Client: The target is a bacterial PIN domain-containing protein: MYTLDTNAIIYYLNGDKDAVQFLNKILARPVTLYVSAMVEIELFSSKNVSQIELSNIEAILETTFNVPIDSRVARLAAKLRRDFNIKIPDSAIAATALLTNTTLITRNDKDFRKIPDLKLERI
The starting nanobody is: QVQLQESGGGLVQAGGSLRLSCTVSGRLRSLSALGWFRQAAGKGREFVAAMLWSRDSTYHTDSVKGRFTISKDSAKNTMYLQMNSLKPEDTAVYYCAHLNGPFLGVKPQHYPNWGQGTQVTVSS

Modelled complex:
């Protein structure tokens, strides 16, 4: 089971070799994918996104479990932010992966590596 | 793993219609995506339309929206592209493509499996 960071989805949509190879491999098997509500905010906040790109984001999200930022997620994210000096979006995404006990898939793993219990897969 | 065969291409006058078929041999998983791409002479493959096999979700590129309709017949394991109001710029080799999984690819790199293509030529 996995949690997807925003950049993992963006690199997949752009046809990045490593992102496509990894996601195509995990989708060859039954797998549960989680997406933080923060990732959804970031994906739909992009300027200059074409209609086809929006449709593709929607299709990807239809196959994932959206995890809301409820009080449990928010308080863990706040702790991660305090303890590891991590920006709010990344702290919410990391809290989602920790609470679902999943591996976070990301391109930019530098700040996430500060969190000792967080499982990471860099694409 | 699956094999794809396109049919239904041909020569048609501008404003005319064609229906392309993509017949799938082998087992389609419920989370499969099937897409139509086209390649005009001297250009790369370009996204036309796609669908998630087990759902009613379909997506079309802007230049064909309202003119082309993707559909399926699950009993025949066949995807269709109904092409209406054809223009000379629609002239291309049309390919169907398949990937396993819930993600809808709009780039050729997303699709590991391709058919051999069918020519569509739209004369003025």
């Amino acid at each position: 089971m996995y949690t997807l960071d925003t950049n993992a989805i963006i690199y997949y949509l752009n046809g990045d070799k490593d992102a496509v190879q990894f996601l195509n491999k995990i989708l060859a098997r039954p797998v549960t994918l989680y997406v933080s509500a923060m990732v959804e905010i970031e994906l739909f906040s992009s300027k200059n996104v074409s209609q086809i790109e929006l449709s593709n984001i929607e299709a990807i999200l239809e196959t994932t479990f959206n995890v809301p930022i409820d009080s449990r997620v928010a308080r863990l994210a706040a702790k991660l932010r305090r303890d590891f000096n991590i920006k709010i979006p990344d702290s919410a995404i990391a809290a989602t992966a920790l609470l679902t006990n999943t591996t976070l898939i990301t391109r930019n793993d530098k700040d996430f590596r500060k969190i000792p219990d967080l499982k990471l897969e860099r694409i | 793993q699956v094999q794809l065969q396109e049919s239904g291409g041909g020569l048609v006058q501008a404003g005319g219609s064609l229906r392309l078929s993509c017949t799938v041999s082998g087992r389609l998983r419920s989370l499969s995506a099937l897409g139509w791409f086209r390649q005009a002479a001297g250009k790369g493959r370009e996204f036309v339309a796609a669908m998630l096999w087990s759902r009613d979700s379909t997506y079309h590129t802007d230049s064909v929206k309202g003119r082309f309709t993707i559909s399926k017949d699950s009993a025949k394991n066949t995807m269709y592209l109904q092409m209406n109001s054809l223009k000379p710029e629609d002239t291309a080799v049309y390919y169907c493509a398949h990937l396993n999984g819930p993600f809808l690819g709009v780039k050729p790199q997303h699709y590991p499996n391709w058919g051999q293509g069918t020519q569509v030529t739209v004369s003025s």
Where do they meet?

Consultant: On a mostly helical surface, including target Y12 to G15, V20, N24, L27, A28 and much of the stretch from Q51 to T63. Numbering runs sequentially along each chain, not by an antibody scheme. All structures and binding effects here are computed, and none is measured.

Client: Round 1 is H110→E, in the binder's CDR3. What happens?

Consultant: It is predicted to impair binding severely. The histidine lies against target Y12, L13 and V20 and hydrogen-bonds to the Y12 backbone, while its own backbone bonds to target N24. With glutamate, no reliable pose emerges. A negative charge probably sits badly among these nonpolar side chains.

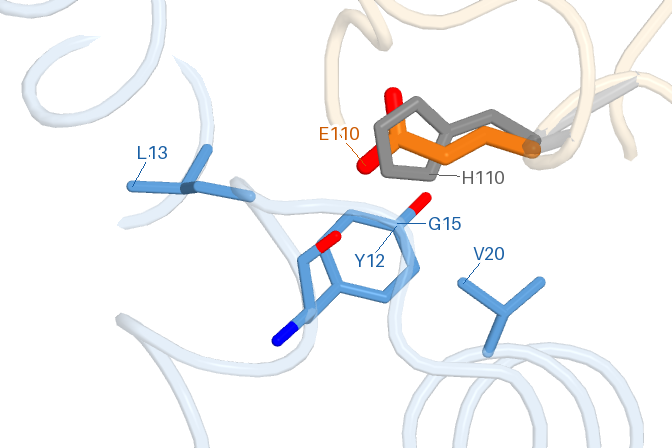
H110→E overlaid on the parent's pose near target Y12, L13 and V20, with the old side chain gray, the new one orange and target residues blue. These views use one predicted model apiece and draw its polar contacts as dashes; some don't hold up in repeat predictions, and the text doesn't count them.

Client: Round 2 tries P102→D, also in CDR3.

Consultant: That is predicted to impair binding. The proline rests against target L27 and T63, whereas the aspartate variant has no dependable placement. Losing the ring may loosen the loop, and it puts a charge beside a leucine.

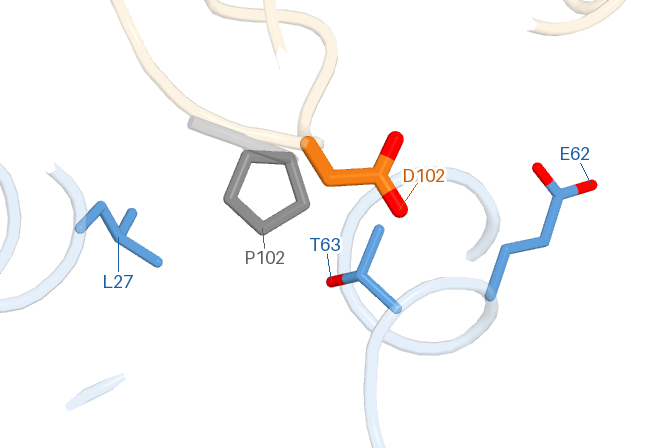
P102→D overlaid on the parent's pose, with target L27, E62 and T63.

Client: And L104→K, further along that loop, in round 3?

Consultant: The prediction is that it greatly impairs binding. The leucine only grazes target N56, yet lysine leaves the complex without a convincing pose. So light a contact doesn't explain that, though the position may tolerate charge poorly.

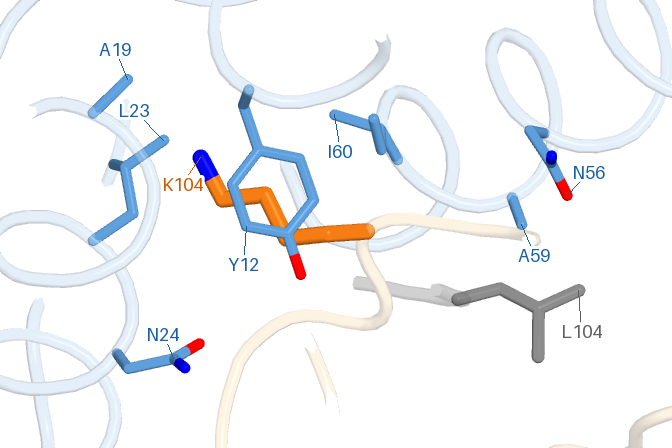
L104→K overlaid on the parent's pose, with target N56, A59 and I60.

Client: Round 4 moves to CDR1 with L31→N.

Consultant: This is predicted to improve binding, and it joins the parent sequence. Neither residue keeps a steady contact with the target, but binder R29 gains a hydrogen bond to the target L27 backbone. Any benefit is probably indirect, perhaps through the shape of CDR1.

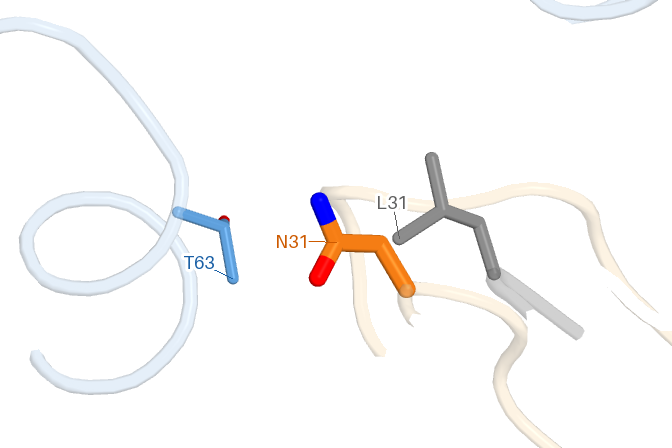
L31→N, shown with target T63.

Client: What about H110→A in round 5?

Consultant: Binding is predicted to be heavily impaired, and the pose becomes uncertain. Alanine can neither reach across target Y12 and L13 nor offer a side-chain bond to the Y12 backbone. Since it is uncharged, glutamate's charge seems to be only part of the earlier story: the histidine itself contributes.

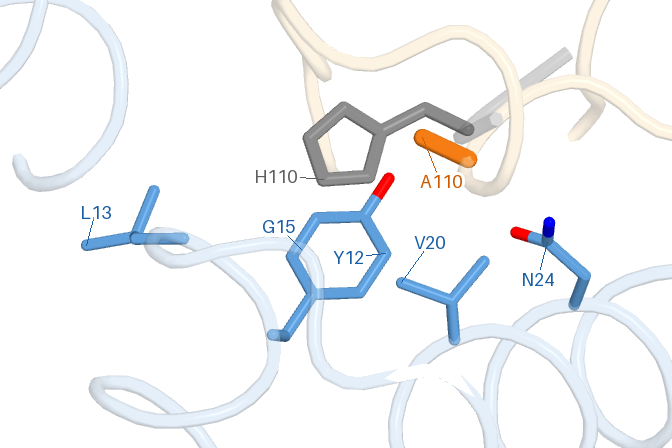
H110→A beside target Y12, L13, V20 and N24.

Client: Round 6 is R29→H, in the binder's CDR1.

Consultant: It is predicted to impair binding. The arginine hydrogen-bonds to the target L27 backbone, while the shorter histidine makes no lasting contact, presumably for lack of reach. Binder P102 also loses its backbone bond to target T63, and binder F103 its contact with target L4.

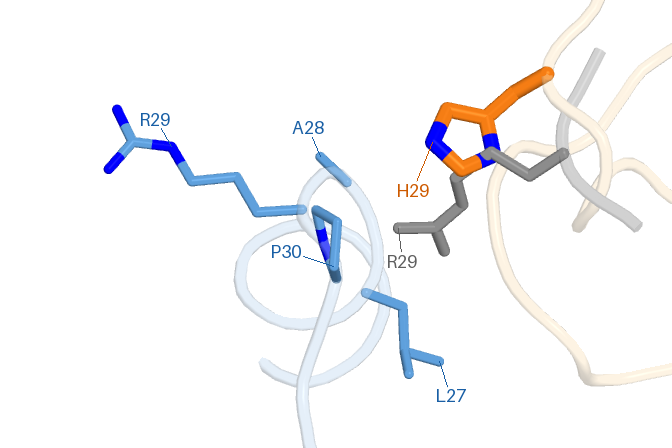
Binder R29→H near target L27, A28, R29 and P30.

Client: Round 7 combines N100→G and K107→L in CDR3.

Consultant: Together they are predicted to impair binding. The asparagine touches target L27 and bonds to its backbone, but glycine only skims L27 and A28. Leucine keeps the lysine's contact with target N14. Elsewhere, binder R29 loses its bond to target L27, and binder H110 slips off target L13. Neither mutation can be blamed alone.

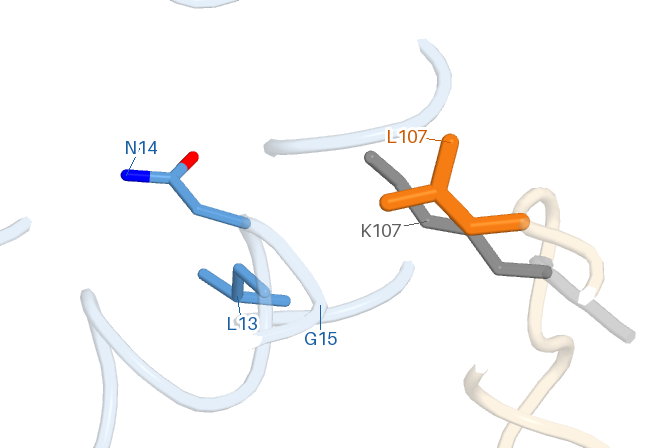
K107→L beside target L13, N14 and G15.

Client: How does L104→F fare in round 8?

Consultant: It is predicted to improve binding and is carried forward. In this parent the leucine meets target A59, whereas phenylalanine spreads over I52, S55, N56 and A59. Binder F103 adds contacts with target A59 and T63, and binder K107 with target G15. The broad ring seems to cover the helix well enough to outweigh hydrogen bonds lost by binder R29, R55 and P102.

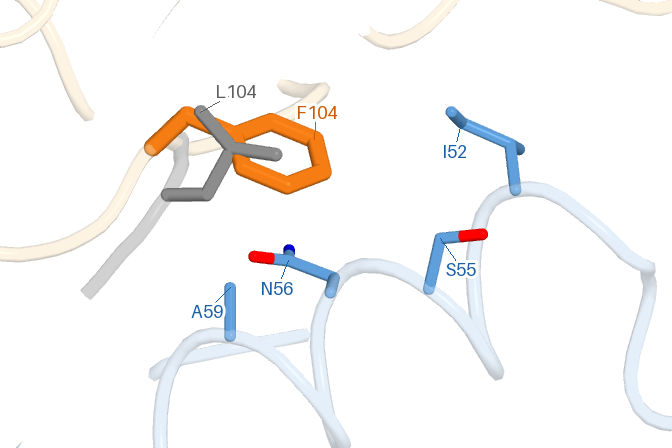
L104→F with target I52, S55, N56 and A59.

Client: Round 9 pairs G105→R with P112→G, both in CDR3.

Consultant: The pair is predicted to impair binding sharply, leaving no trustworthy pose. The glycine only brushes target N56, and the proline target N24, so contacts explain little. Arginine might crowd the interface, or losing proline might slacken the loop, but this round can't separate them.

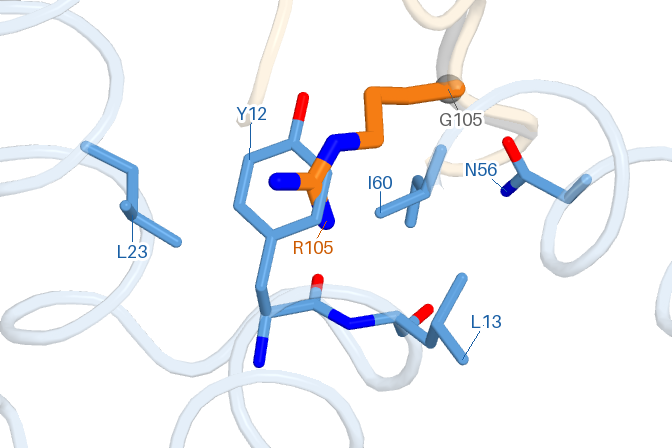
G105→R overlaid on the parent's pose, with target Y12, N56 and I60.

Client: Round 10 is F104→K.

Consultant: That is predicted to impair binding greatly. Lysine keeps the contact with target I52 and forms a backbone bond to N56, but gives up the ring's coverage of S55 and A59. Binder F47, in the framework, leaves target I52, and binder P102 and F103 leave target L27. With rounds 3 and 8, this suggests that position 104 favors a broad, uncharged side chain.

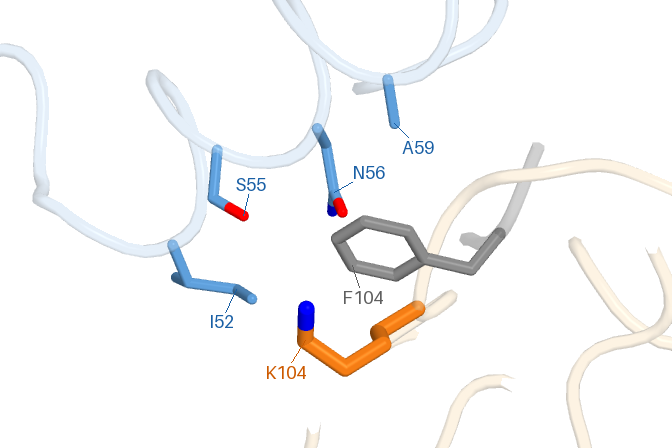
F104→K with target I52, S55, N56 and A59.

Client: What do N31→G and H110→N do in round 11?

Consultant: They are predicted to impair binding. Binder position 31 loses a faint touch on target L27. Asparagine at 110 keeps the bonds to target Y12 and N24 but loses contact with L13. Binder R29 and F104 gain hydrogen bonds, and binder V106 settles against target I52, without making up the difference. This round alone can't assign the loss to either mutation.

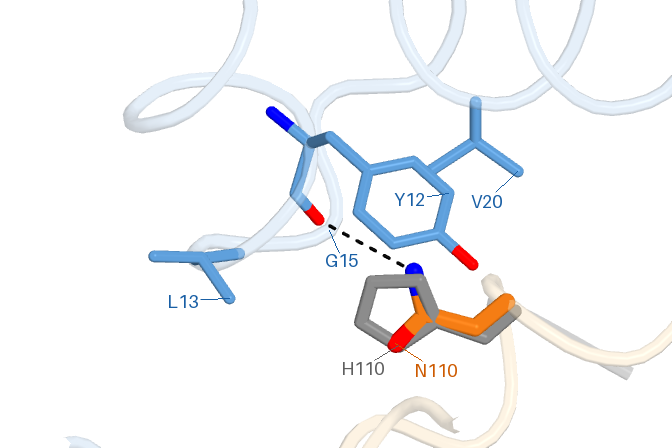
H110→N near target Y12, L13, G15 and V20.

Client: Round 12 adds a hydroxyl in CDR3, with F103→Y.

Consultant: Binding is predicted to be strongly impaired. The phenylalanine nestles among target Y12, L27, A59, I60 and T63. Tyrosine loses T63, while binder K107 loses target G15 and binder H110 loses target L13. This largely hydrophobic pocket probably lacks room or a partner for the hydroxyl, which may shift the loop.

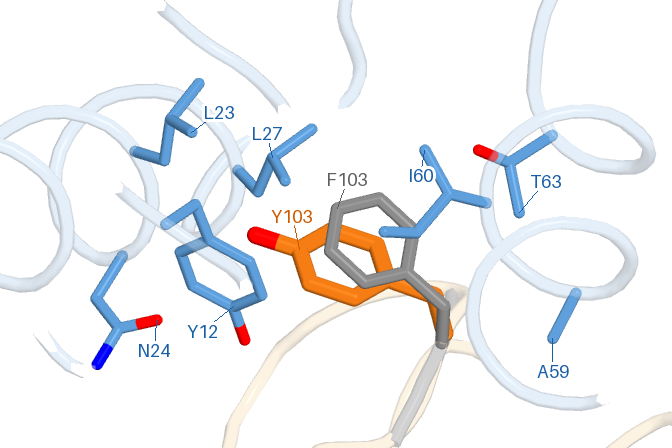
F103→Y among target Y12, L27, A59, I60 and T63.

Client: Round 13 returns to P102→D, now with binder N31 and F104 present.

Consultant: Here it is predicted to impair binding severely. The proline's contacts with target L27 and T63 again give way to an unreliable pose, so the newer parent doesn't rescue aspartate.

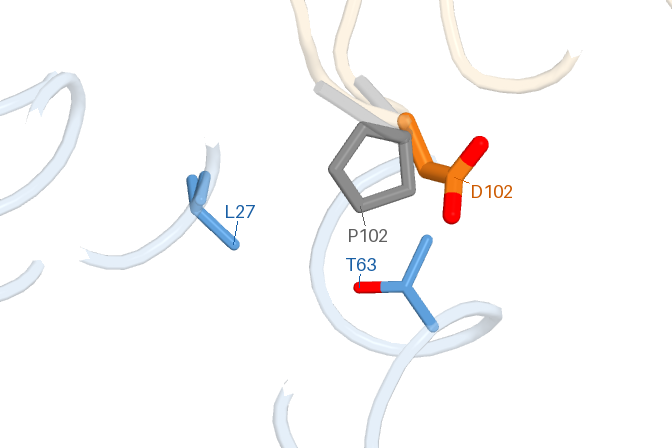
P102→D overlaid on the parent's pose, with target L27 and T63.

Client: And K107→S in round 14?

Consultant: It is predicted to impair binding by a wide margin. Lysine lies along target N14 and G15, while serine makes no stable contact. Binder F103 loses target A59 and T63, and binder F104 loses target A59, although binder R29 and R55 pick up contacts. Leucine kept the N14 contact in round 7, so reach may matter for holding this part of the loop.

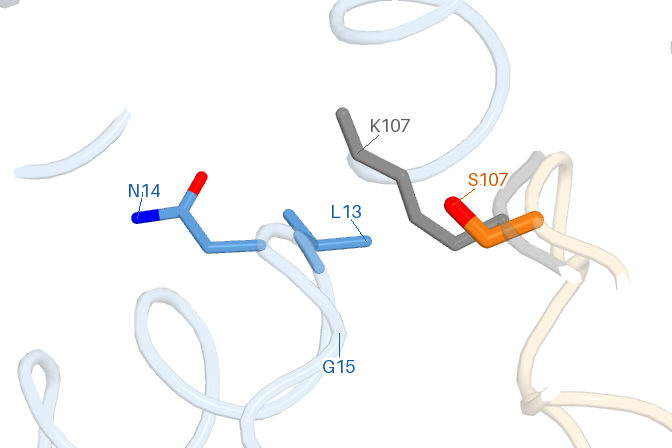
K107→S beside target L13, N14 and G15.

Client: Round 15 takes H110→N by itself.

Consultant: Alone, it is also predicted to impair binding. The hydrogen bonds to target Y12 and N24 survive and the L13 contact goes, with binder F104 and V106 gaining as in round 11. Asparagine seems to mimic histidine's polar role, which alanine cannot, but lacks the ring's surface.

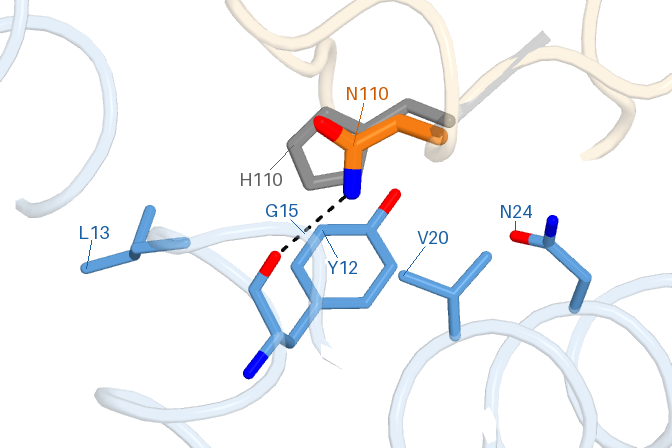
H110→N with target Y12, L13, V20 and N24.

Client: Round 16 combines N100→L and V106→I.

Consultant: These are predicted to improve binding, and both are kept. In this parent the asparagine only grazes target L27 and A28, and the valine target I52 and N56. Leucine now sits against A28 and isoleucine against I52. Binder F104 gains a backbone bond to target N56, while binder R29 loses its bond to target A28. Fuller nonpolar contact is a plausible reason, but neither mutation earns the credit separately.

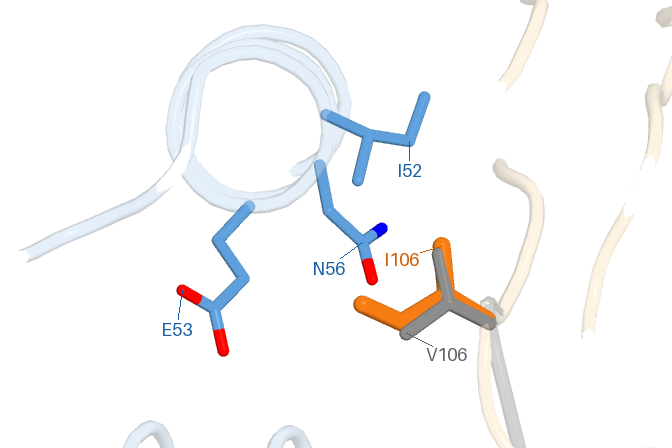
V106→I beside target I52, E53 and N56.

Client: Which design comes out best overall?

Consultant: The one carrying L31→N, N100→L, L104→F and V106→I. It is predicted to improve binding greatly over the start, and its modelled interface is confident. Its sequence is: QVQLQESGGGLVQAGGSLRLSCTVSGRLRSNSALGWFRQAAGKGREFVAAMLWSRDSTYHTDSVKGRFTISKDSAKNTMYLQMNSLKPEDTAVYYCAHLLGPFFGIKPQHYPNWGQGTQVTVSS

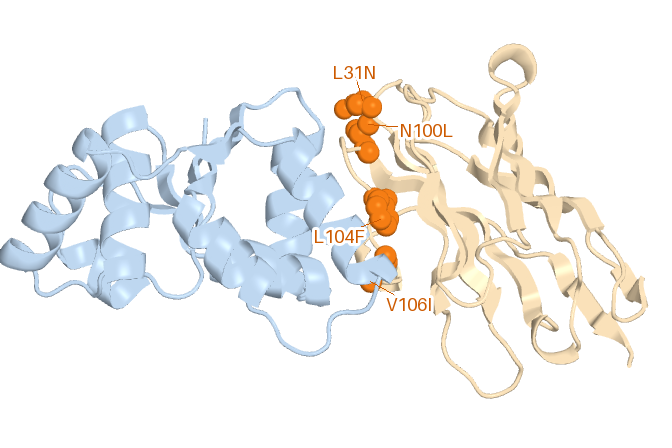
The whole final complex, with the target pale blue, the binder pale orange and side chains that differ from the start as orange spheres.

Client: So what does this target want from a binder?

Consultant: The predictions favor a largely nonpolar CDR3. Binder F103 fills the pocket around target Y12, L27 and I60, with binder P102 beside it on target L27 and T63. A broad ring at binder 104 covers the target helix from I52 to A59, supported by binder F47 and Y59. Histidine at 110 combines hydrogen bonding with contact on target Y12, L13 and V20, and a long side chain at 107, here lysine, reaches target N14 and G15. Binder L100 and I106 are favored as a pair, and N31 appears to help indirectly.

The predictions disfavor aspartate at binder 102, lysine at 104, a hydroxyl on the 103 ring, serine at 107, and glutamate, alanine or asparagine at 110. They also argue against histidine at binder 29, and against combining arginine at 105 with glycine at 112.